# What makes a better minibinder for a DUF2007 protein?

The target, a DUF2007 domain-containing protein from Alphaproteobacteria: MLTIIATTNPVTLSFAEAVLKSEGIESFIMDQHQSLVDGSIGIIPRRICVLNEDYEEAVAALEAAELGHEIYRD

The starting minibinder, 89 residues long: SSKIKRFEFDIEIDKEKGIVNIKLEVESKKGKKVYLEVEVPLEDALELASLAEKYAIKKFGKDDDDEDLEEIREILQEMIMEVKELKNQ

Predicted complex (target, then binder):
């Protein structure tokens, strides 16, 4: 799996997930709460991941939704 | 004639939790679809509504009939006004 979105903004996260679902692209939100069980709060980005084979289609969908600037860089 | 095959728009608000669920589904007769179902804090609902409007307009706003775009825009602006009224409560 590849990370396509990493954001602390819940609006960006929810909208990006909805856009991918609208295009029929399977997406996975990584459960940050397991990492946060040690007391870290609110500052760790949540991530949306897609299958490697879907990555380029997912990028295109997010760019079409004006989310190109939110796409994970690295 | 309308080029919209299906349209559904719902806002559900849980004031006790401060959460808004927004559902928008639009399908053209040519098979283009916008489907968004998102849940956000009430304080973020206007930003989400604005993003959903831009996405729907971009998805349907090419060389299609301007009357269909105006219908979609009016419905989305009603969504935005409902969110604004809820923030005033």
């Amino acid at each position: 799996m590849l990370t396509i979105i990493a954001t602390t903004n819940p609006v960006t996260l929810s909208f990006a997930e909805a856009v991918l679902k609208s295009e029929g692209i399977e997406s996975f939100i990584m459960d940050q709460h397991q990492s946060l069980v040690d007391g870290s709060i609110g500052i760790i980005p949540r991530r949306i991941c897609v299958l490697n084979e879907d990555y380029e289609e997912a990028v295109a969908a997010l760019e079409a939704a004006e989310l190109g600037h939110e796409i994970y860089r690295d | 004639s309308s080029k919209i095959k299906r349209f559904e728009f719902d806002i559900e608000i849980d004031k006790e939790k401060g959460i808004v669920n927004i559902k928008l589904e639009v399908e053209s007769k040519k098979g283009k679809k916008v489907y968004l179902e998102v849940e956000v804090p009430l304080e973020d609902a206007l930003e989400l509504a604005s993003l959903a409007e831009k996405y729907a307009i971009k998805k349907f706003g090419k060389d299609d009939d301007d009357e269909d775009l105006e219908e979609i825009r009016e419905i989305l602006q009603e969504m935005i006004m409902e969110v604004k009224e809820l923030k005033n409560q």

The target site is mostly helical. It offers nonpolar Pro10, Val11, Phe15, Ala18, Val19, Ala64 and Ala65, polar Ser14 and Ser22, and acidic Glu23 and Glu66, the last in a loop.

All structures and binding outcomes here are computed predictions, not measurements. Each candidate is made from the best design so far, the template. Residues belong to the binder unless marked as the target's.

## Candidate 1

Is binding better, worse or the same with isoleucine in place of Val40, histidine in place of Tyr55 and arginine in place of Lys58?

Result: Predicted to be better; this becomes the template.

The start has no reliable docking position. Now Ile40, on strand 3, meets target Val11. On helix 1, His55 rests against target Phe15 and Ala65, and Arg58 forms a salt bridge with target Glu66. Any of these could contribute.

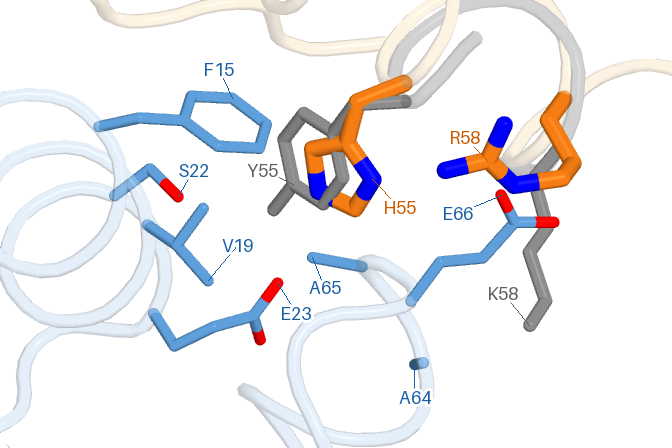
Histidine in place of Tyr55 and arginine in place of Lys58 near target Phe15 and Glu66, with old side chains gray, new ones orange and target residues blue. Here and below, any dashes link polar atoms that lie close in one sampled model; only those that persist from model to model count as bonds in the text.

## Candidate 2

What do lysine in place of Glu39, asparagine in place of Ile40 and leucine in place of Asp44 do to affinity?

Result: They lower predicted affinity sharply.

Glu39 grazes target Ser14, while Ile40 and Asp44 contact target Val11. The candidate docks unreliably, perhaps because polar asparagine suits valine poorly.

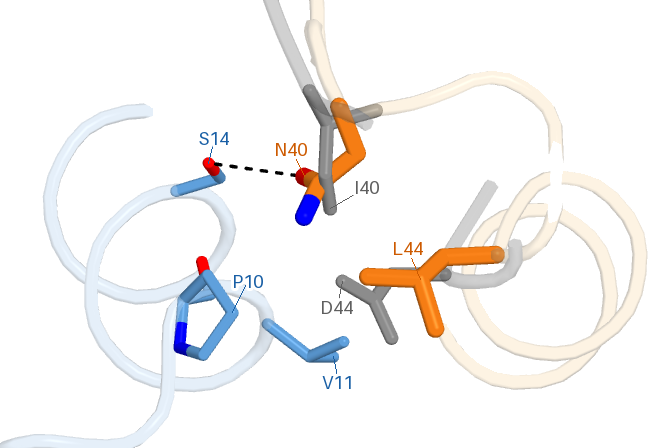
Asparagine in place of Ile40 and leucine in place of Asp44, near target Val11.

## Candidate 3

Which binds more tightly, the template or a candidate with glutamine in place of Glu47 and phenylalanine in place of Leu48?

Result: The template, by a wide predicted margin.

On helix 1, Glu47 touches target Val11, and Leu48 lies against target Ser14 and Phe15. A rigid ring at 48 may not fit; no convincing complex emerges.

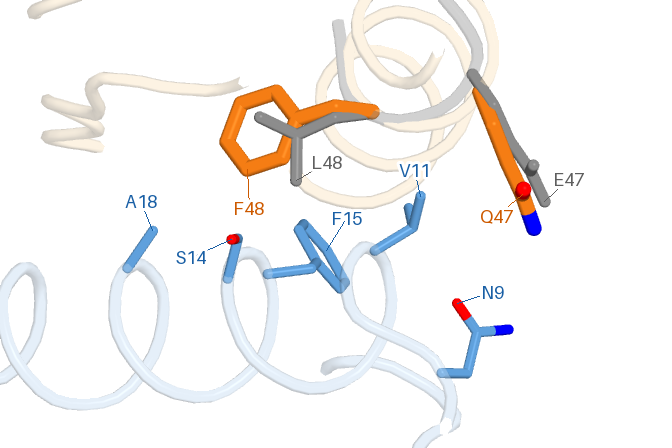
Glutamine in place of Glu47 and phenylalanine in place of Leu48, near target Val11 and Phe15.

## Candidate 4

Do asparagine in place of Lys30 and phenylalanine in place of Ala52 weaken binding?

Result: No, predicted binding strengthens, and both carry forward.

Loop position 30 makes no lasting contact either way. On helix 1, Ala52 only brushes target Phe15, whereas Phe52 reaches target Ala18, plausibly filling a gap. Tyr35 and Lys59 gain hydrogen bonds to target Ser22, and His55 trades target Ala65 for Val19, though Tyr35 and Arg58 lose some packing.

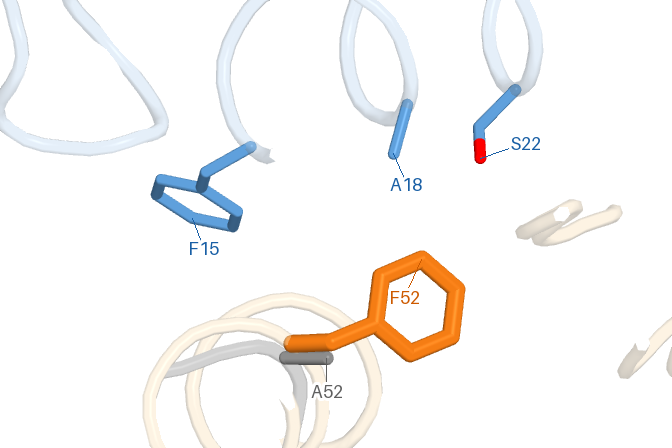
Phenylalanine in place of Ala52, near target Phe15 and Ala18.

## Candidate 5

Is binding better, worse or the same with histidine in place of both Lys33 and Val34?

Result: Predicted to be far worse.

Both original residues, on strand 3, merely skim target Ser22, so their contacts do not explain why docking becomes uncertain.

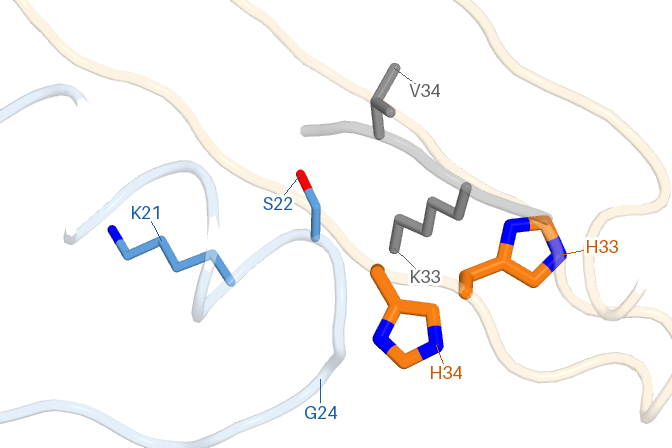
Histidine in place of Lys33 and Val34, overlaid on the template's pose near target Ser22.

## Candidate 6

What happens to affinity with isoleucine in place of Glu47 and leucine in place of Phe52?

Result: Computed affinity falls steeply.

The template uses these positions to touch target Val11 and Ala18; the candidate has no dependable placement. Leucine may replace the flat ring poorly, but isoleucine could also be responsible.

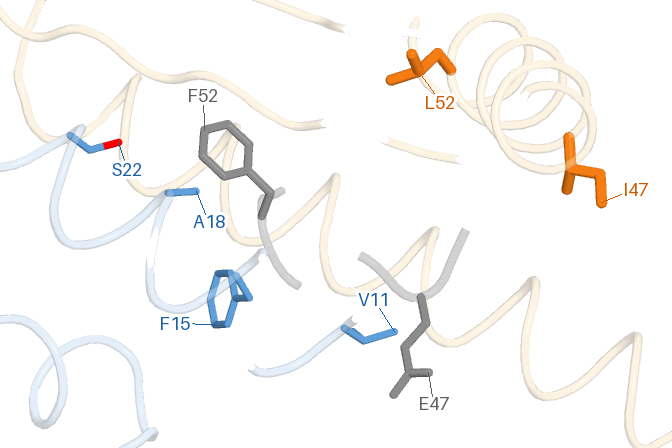
Isoleucine in place of Glu47 and leucine in place of Phe52, overlaid on the template's pose near target Val11 and Ala18.

## Candidate 7

Which binds more tightly, the template or a candidate with alanine in place of Leu48 and tyrosine in place of Phe52?

Result: The prediction strongly favors the template.

Alanine shortens the side chain covering target Ser14 and Phe15, while tyrosine may bury a hydroxyl near target Ala18. Either could explain the doubtful docking.

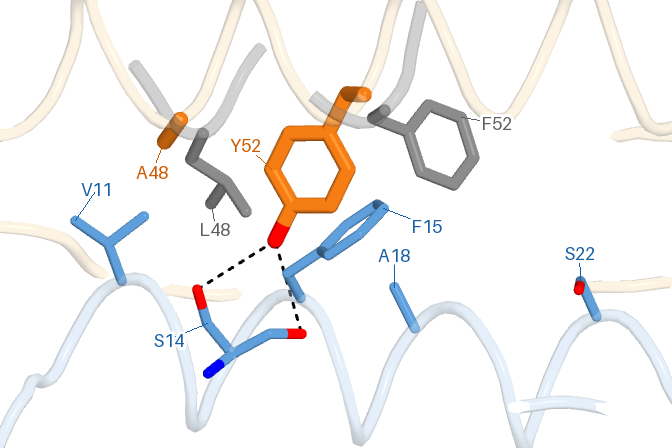
Alanine in place of Leu48 and tyrosine in place of Phe52, near target Phe15 and Ala18.

## Candidate 8

Do arginine in place of Tyr35 and alanine in place of Val38 weaken binding?

Result: No, modelled binding is stronger; this becomes the template.

On strand 3, Arg35 gives up tyrosine's contact with target Lys21 and backbone hydrogen bond to target Ser22, which also loses its bond to Lys59. Ala38 still touches target Ser14, and its smaller size may let the strand settle closer: Leu36 gains target Ala18, and Glu39 a backbone hydrogen bond to target Ser14. Phe52 also reaches target Phe15.

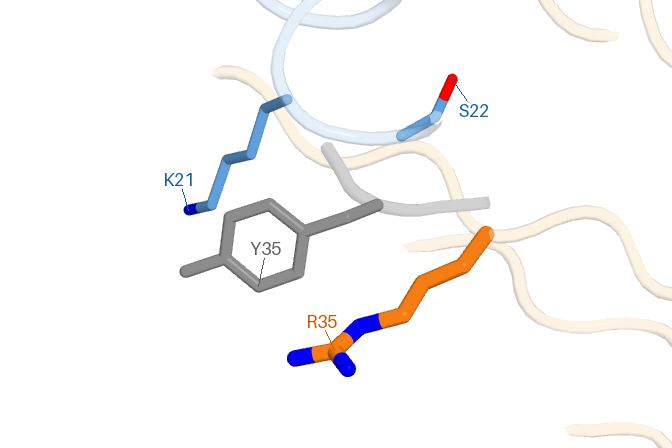
Arginine in place of Tyr35, near target Lys21 and Ser22.

## Candidate 9

Is binding better, worse or the same with aspartate in place of Glu47 and methionine in place of Leu48?

Result: Predicted to be about the same; the template stays.

Flexible Met48 keeps leucine's contacts and adds target Val11. The shorter Asp47 hardly reaches that valine, Ile40 loses it, and Glu39 loses its hydrogen bond, so gains and losses may cancel.

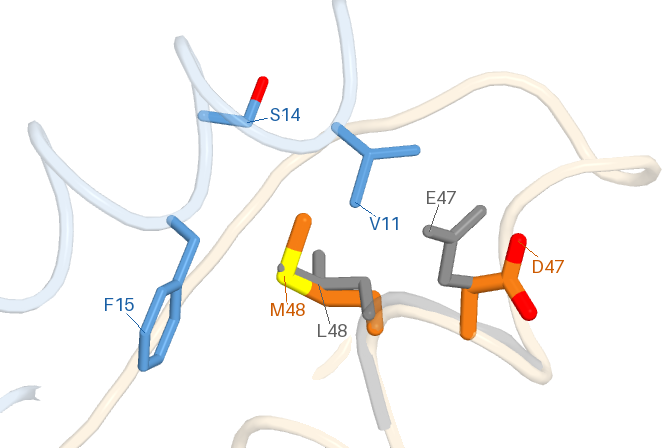
Aspartate in place of Glu47 and methionine in place of Leu48, near target Val11 and Phe15.

## Candidate 10

What do alanine in place of Leu36, tyrosine in place of Leu48 and methionine in place of Lys59 do to affinity?

Result: They greatly lower predicted affinity.

No trustworthy complex forms. Alanine offers target Ala18 less surface, tyrosine may crowd target Ser14 and Phe15, and methionine cannot keep lysine's salt bridge to target Glu23.

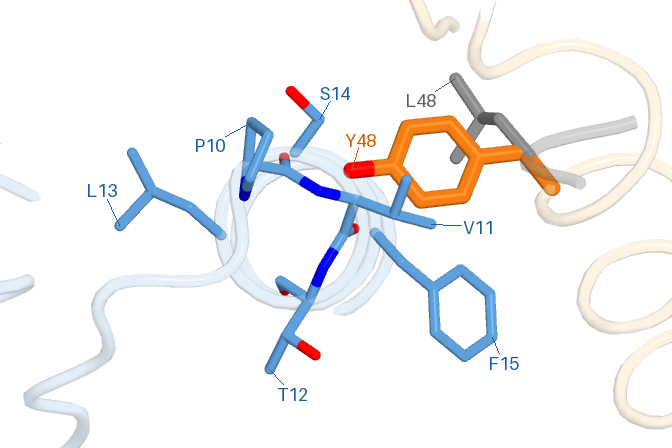
Tyrosine in place of Leu48, overlaid on the template's pose near target Ser14 and Phe15.

## Candidate 11

Which binds more tightly, the template or a candidate with tyrosine in place of Arg35 and isoleucine in place of Phe52?

Result: The template, by a large computed margin.

Docking becomes unreliable. Arg35 only grazes target Ser22, and earlier templates accommodate Tyr35, so suspicion falls on branched isoleucine replacing the ring against target Phe15 and Ala18.

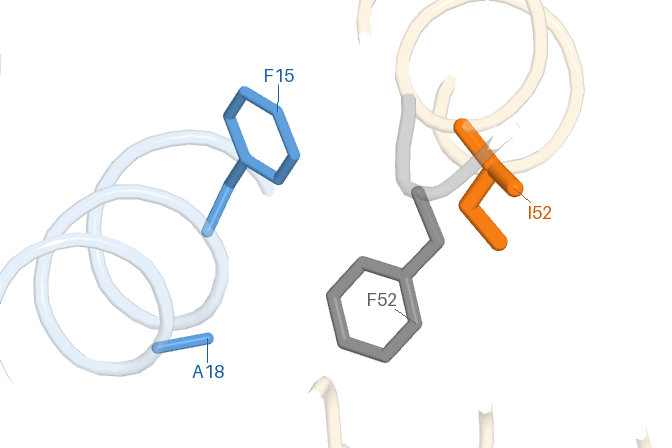
Isoleucine in place of Phe52, near target Phe15 and Ala18.

## Candidate 12

Do lysine in place of Arg35, glutamate in place of Asp44 and glutamine in place of Phe52 weaken binding?

Result: Yes, predicted binding is far weaker.

The first two preserve charge beside target Ser22 and Val11. Polar glutamine facing target Phe15 and Ala18 seems the likelier reason for the uncertain placement.

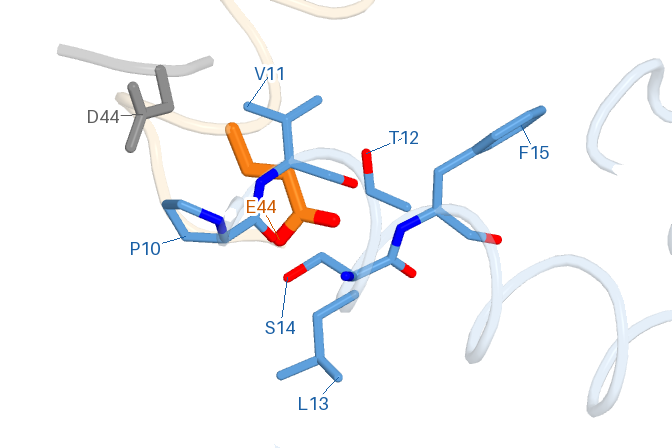
Glutamate in place of Asp44, overlaid on the template's pose near target Val11.

## Candidate 13

Is binding better, worse or the same with methionine in place of Ser28, aspartate in place of Glu39 and glutamine in place of Glu47?

Result: Predicted to be better; all three carry forward.

Position 28, on strand 2, stays outside the interface, Asp39 keeps the backbone bond to target Ser14, and Gln47 still meets target Val11. Contacts leave the gain unexplained, but tolerance of Gln47 points to Phe48 as candidate 3's likely problem.

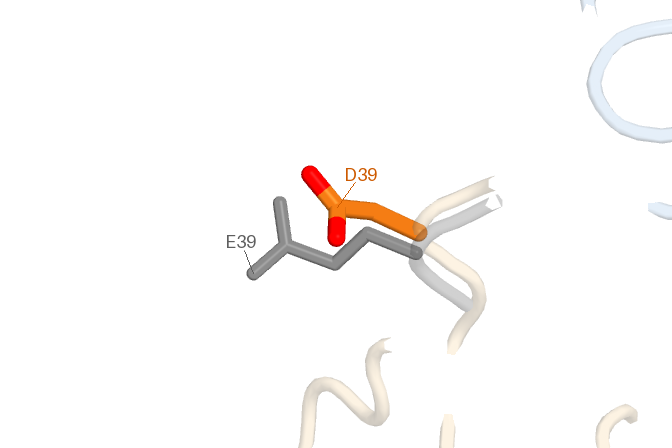
Aspartate in place of Glu39, with no target residue close enough to draw.

## Candidate 14

What happens to affinity with tryptophan in place of both Pro41 and Gln47, and valine in place of His55?

Result: Modelled affinity drops sharply.

The binder finds no convincing position. Bulky tryptophans may crowd target Pro10 and Val11, while valine may not span target Phe15 and Ala65 as histidine does.

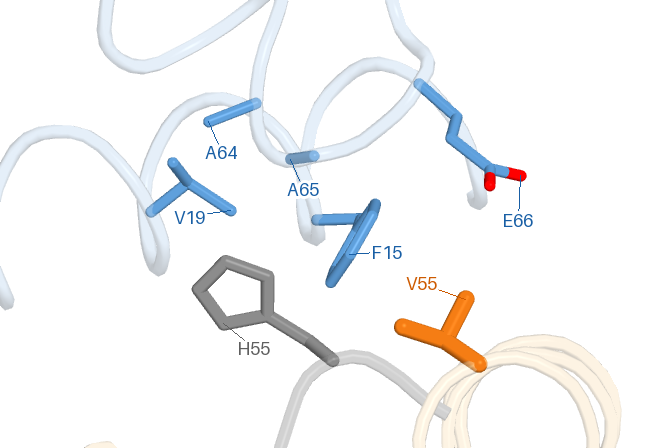
Valine in place of His55, overlaid on the template's pose near target Phe15 and Ala65.

## Candidate 15

Which binds more tightly, the template or a candidate with leucine in place of Gln47, tyrosine in place of Arg58 and asparagine in place of Lys59?

Result: The prediction heavily favors the template.

Besides altering a contact with target Val11, these mutations remove the positive partners of target Glu66 and Glu23, plausibly explaining the unsettled docking.

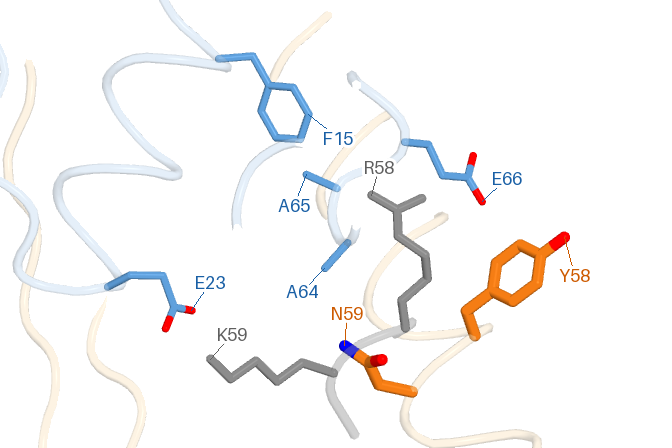
Tyrosine in place of Arg58 and asparagine in place of Lys59, overlaid on the template's pose near target Glu23 and Glu66.

## Candidate 16

Do glutamate in place of Arg35 and tryptophan in place of Leu51 weaken binding?

Result: Yes, expected binding is much weaker.

Leu51, on helix 1, lies against target Phe15, where tryptophan may be too large. Charge reversal near target Ser22 could also contribute to the loss of reliable docking.

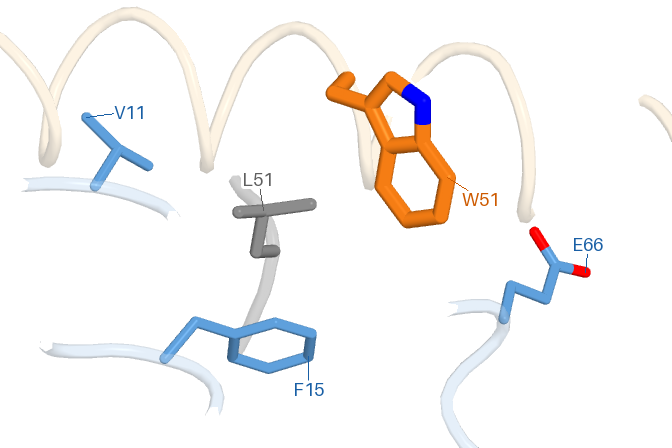
Tryptophan in place of Leu51, overlaid on the template's pose near target Phe15.

## Candidate 17

Is binding better, worse or the same with phenylalanine in place of Ala38, asparagine in place of Gln47 and glutamate in place of Arg58?

Result: Predicted to be far worse.

No dependable complex emerges. Phenylalanine may crowd target Ser14, asparagine may fall short of target Val11, and glutamate probably repels arginine's former partner, target Glu66.

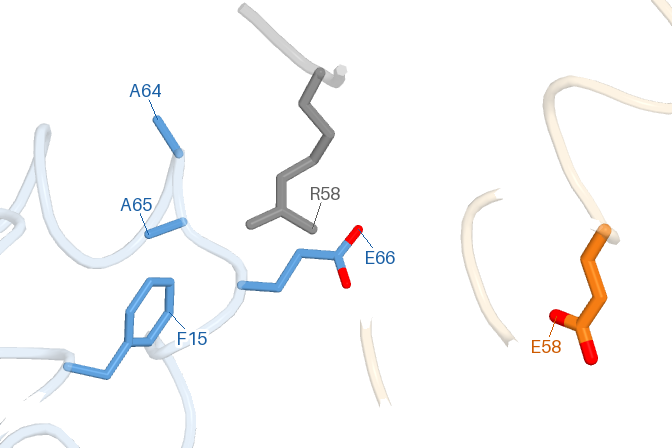
Glutamate in place of Arg58, overlaid on the template's pose near target Ala65 and Glu66.

## Candidate 18

What do valine in place of Ile40, arginine in place of Lys54 and valine in place of Ile57 do to affinity?

Result: They lower predicted affinity.

On helix 1, Arg54 gains a salt bridge to target Glu66, and position 57 remains out of contact. But Val40 loses isoleucine's packing against target Val11, and Leu48 loses target Ser14. Lost packing seems to outweigh the added charge pair.

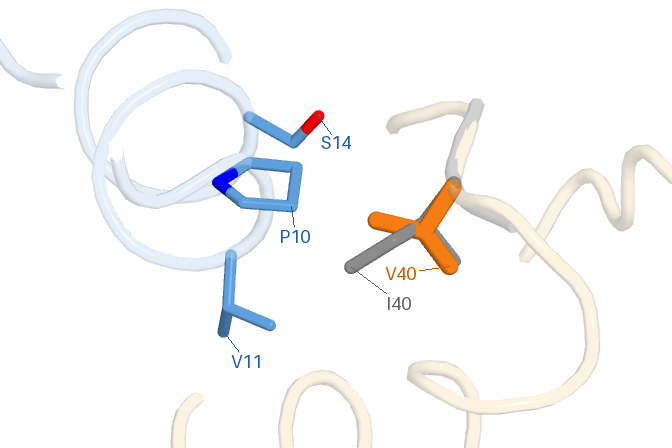
Valine in place of Ile40, near target Pro10, Val11 and Ser14.

## Candidate 19

Which binds more tightly, the template or a candidate with valine in place of Phe7, leucine in place of Val34 and lysine in place of Leu69?

Result: The candidate is predicted to, and its mutations are kept.

Leu34 newly brushes target Ser22, while positions 7 (strand 1) and 69 (helix 2) make no lasting target contact. So little change does not explain the gain.

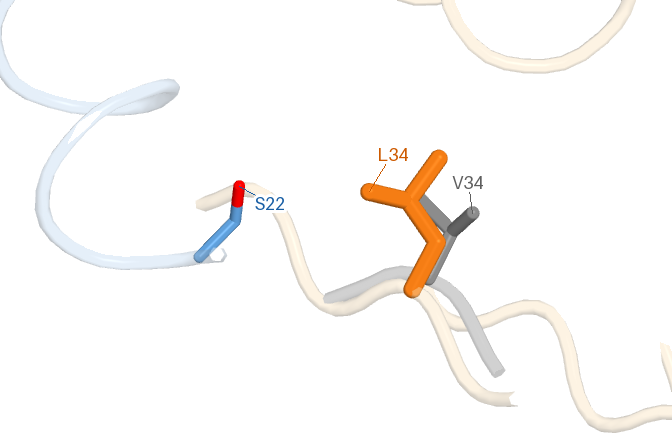
Leucine in place of Val34, near target Ser22.

## What does this target want?

The best design is candidate 19, predicted to bind far better than the start, with a confidently modelled interface: SSKIKRVEFDIEIDKEKGIVNIKLEVEMKNGKKLRLEADIPLEDALQLASLFEKHAIRKFGKDDDDEDKEEIREILQEMIMEVKELKNQ

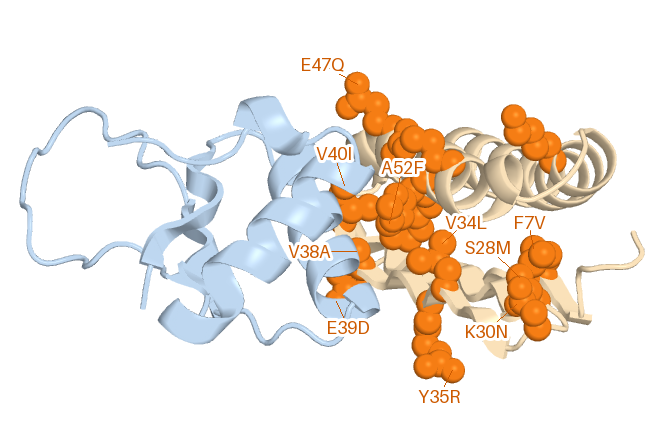
The final complex, with the target pale blue, the binder pale orange and side chains that differ from the start as orange spheres.

The predictions favor a closely fitted nonpolar center: Ile40 against target Val11, and Leu36, Leu48, Leu51 and aromatic Phe52 over target Phe15 and Ala18. Beside target Ser14, they favor small Ala38 and a backbone hydrogen bond from position 39. Polar Asp44 and Gln47 flank target Val11, His55 spans target Phe15 and Ala65, and positive Arg58 and Lys59 pair with target Glu66 and Glu23.

Because mutations always come in groups here, individual preferences remain inferences. The predictions argue against rings or alanine at 48, great bulk at 38 or 51, a shorter or polar residue at 40, replacing Phe52, and removing the positive charges at 58 and 59.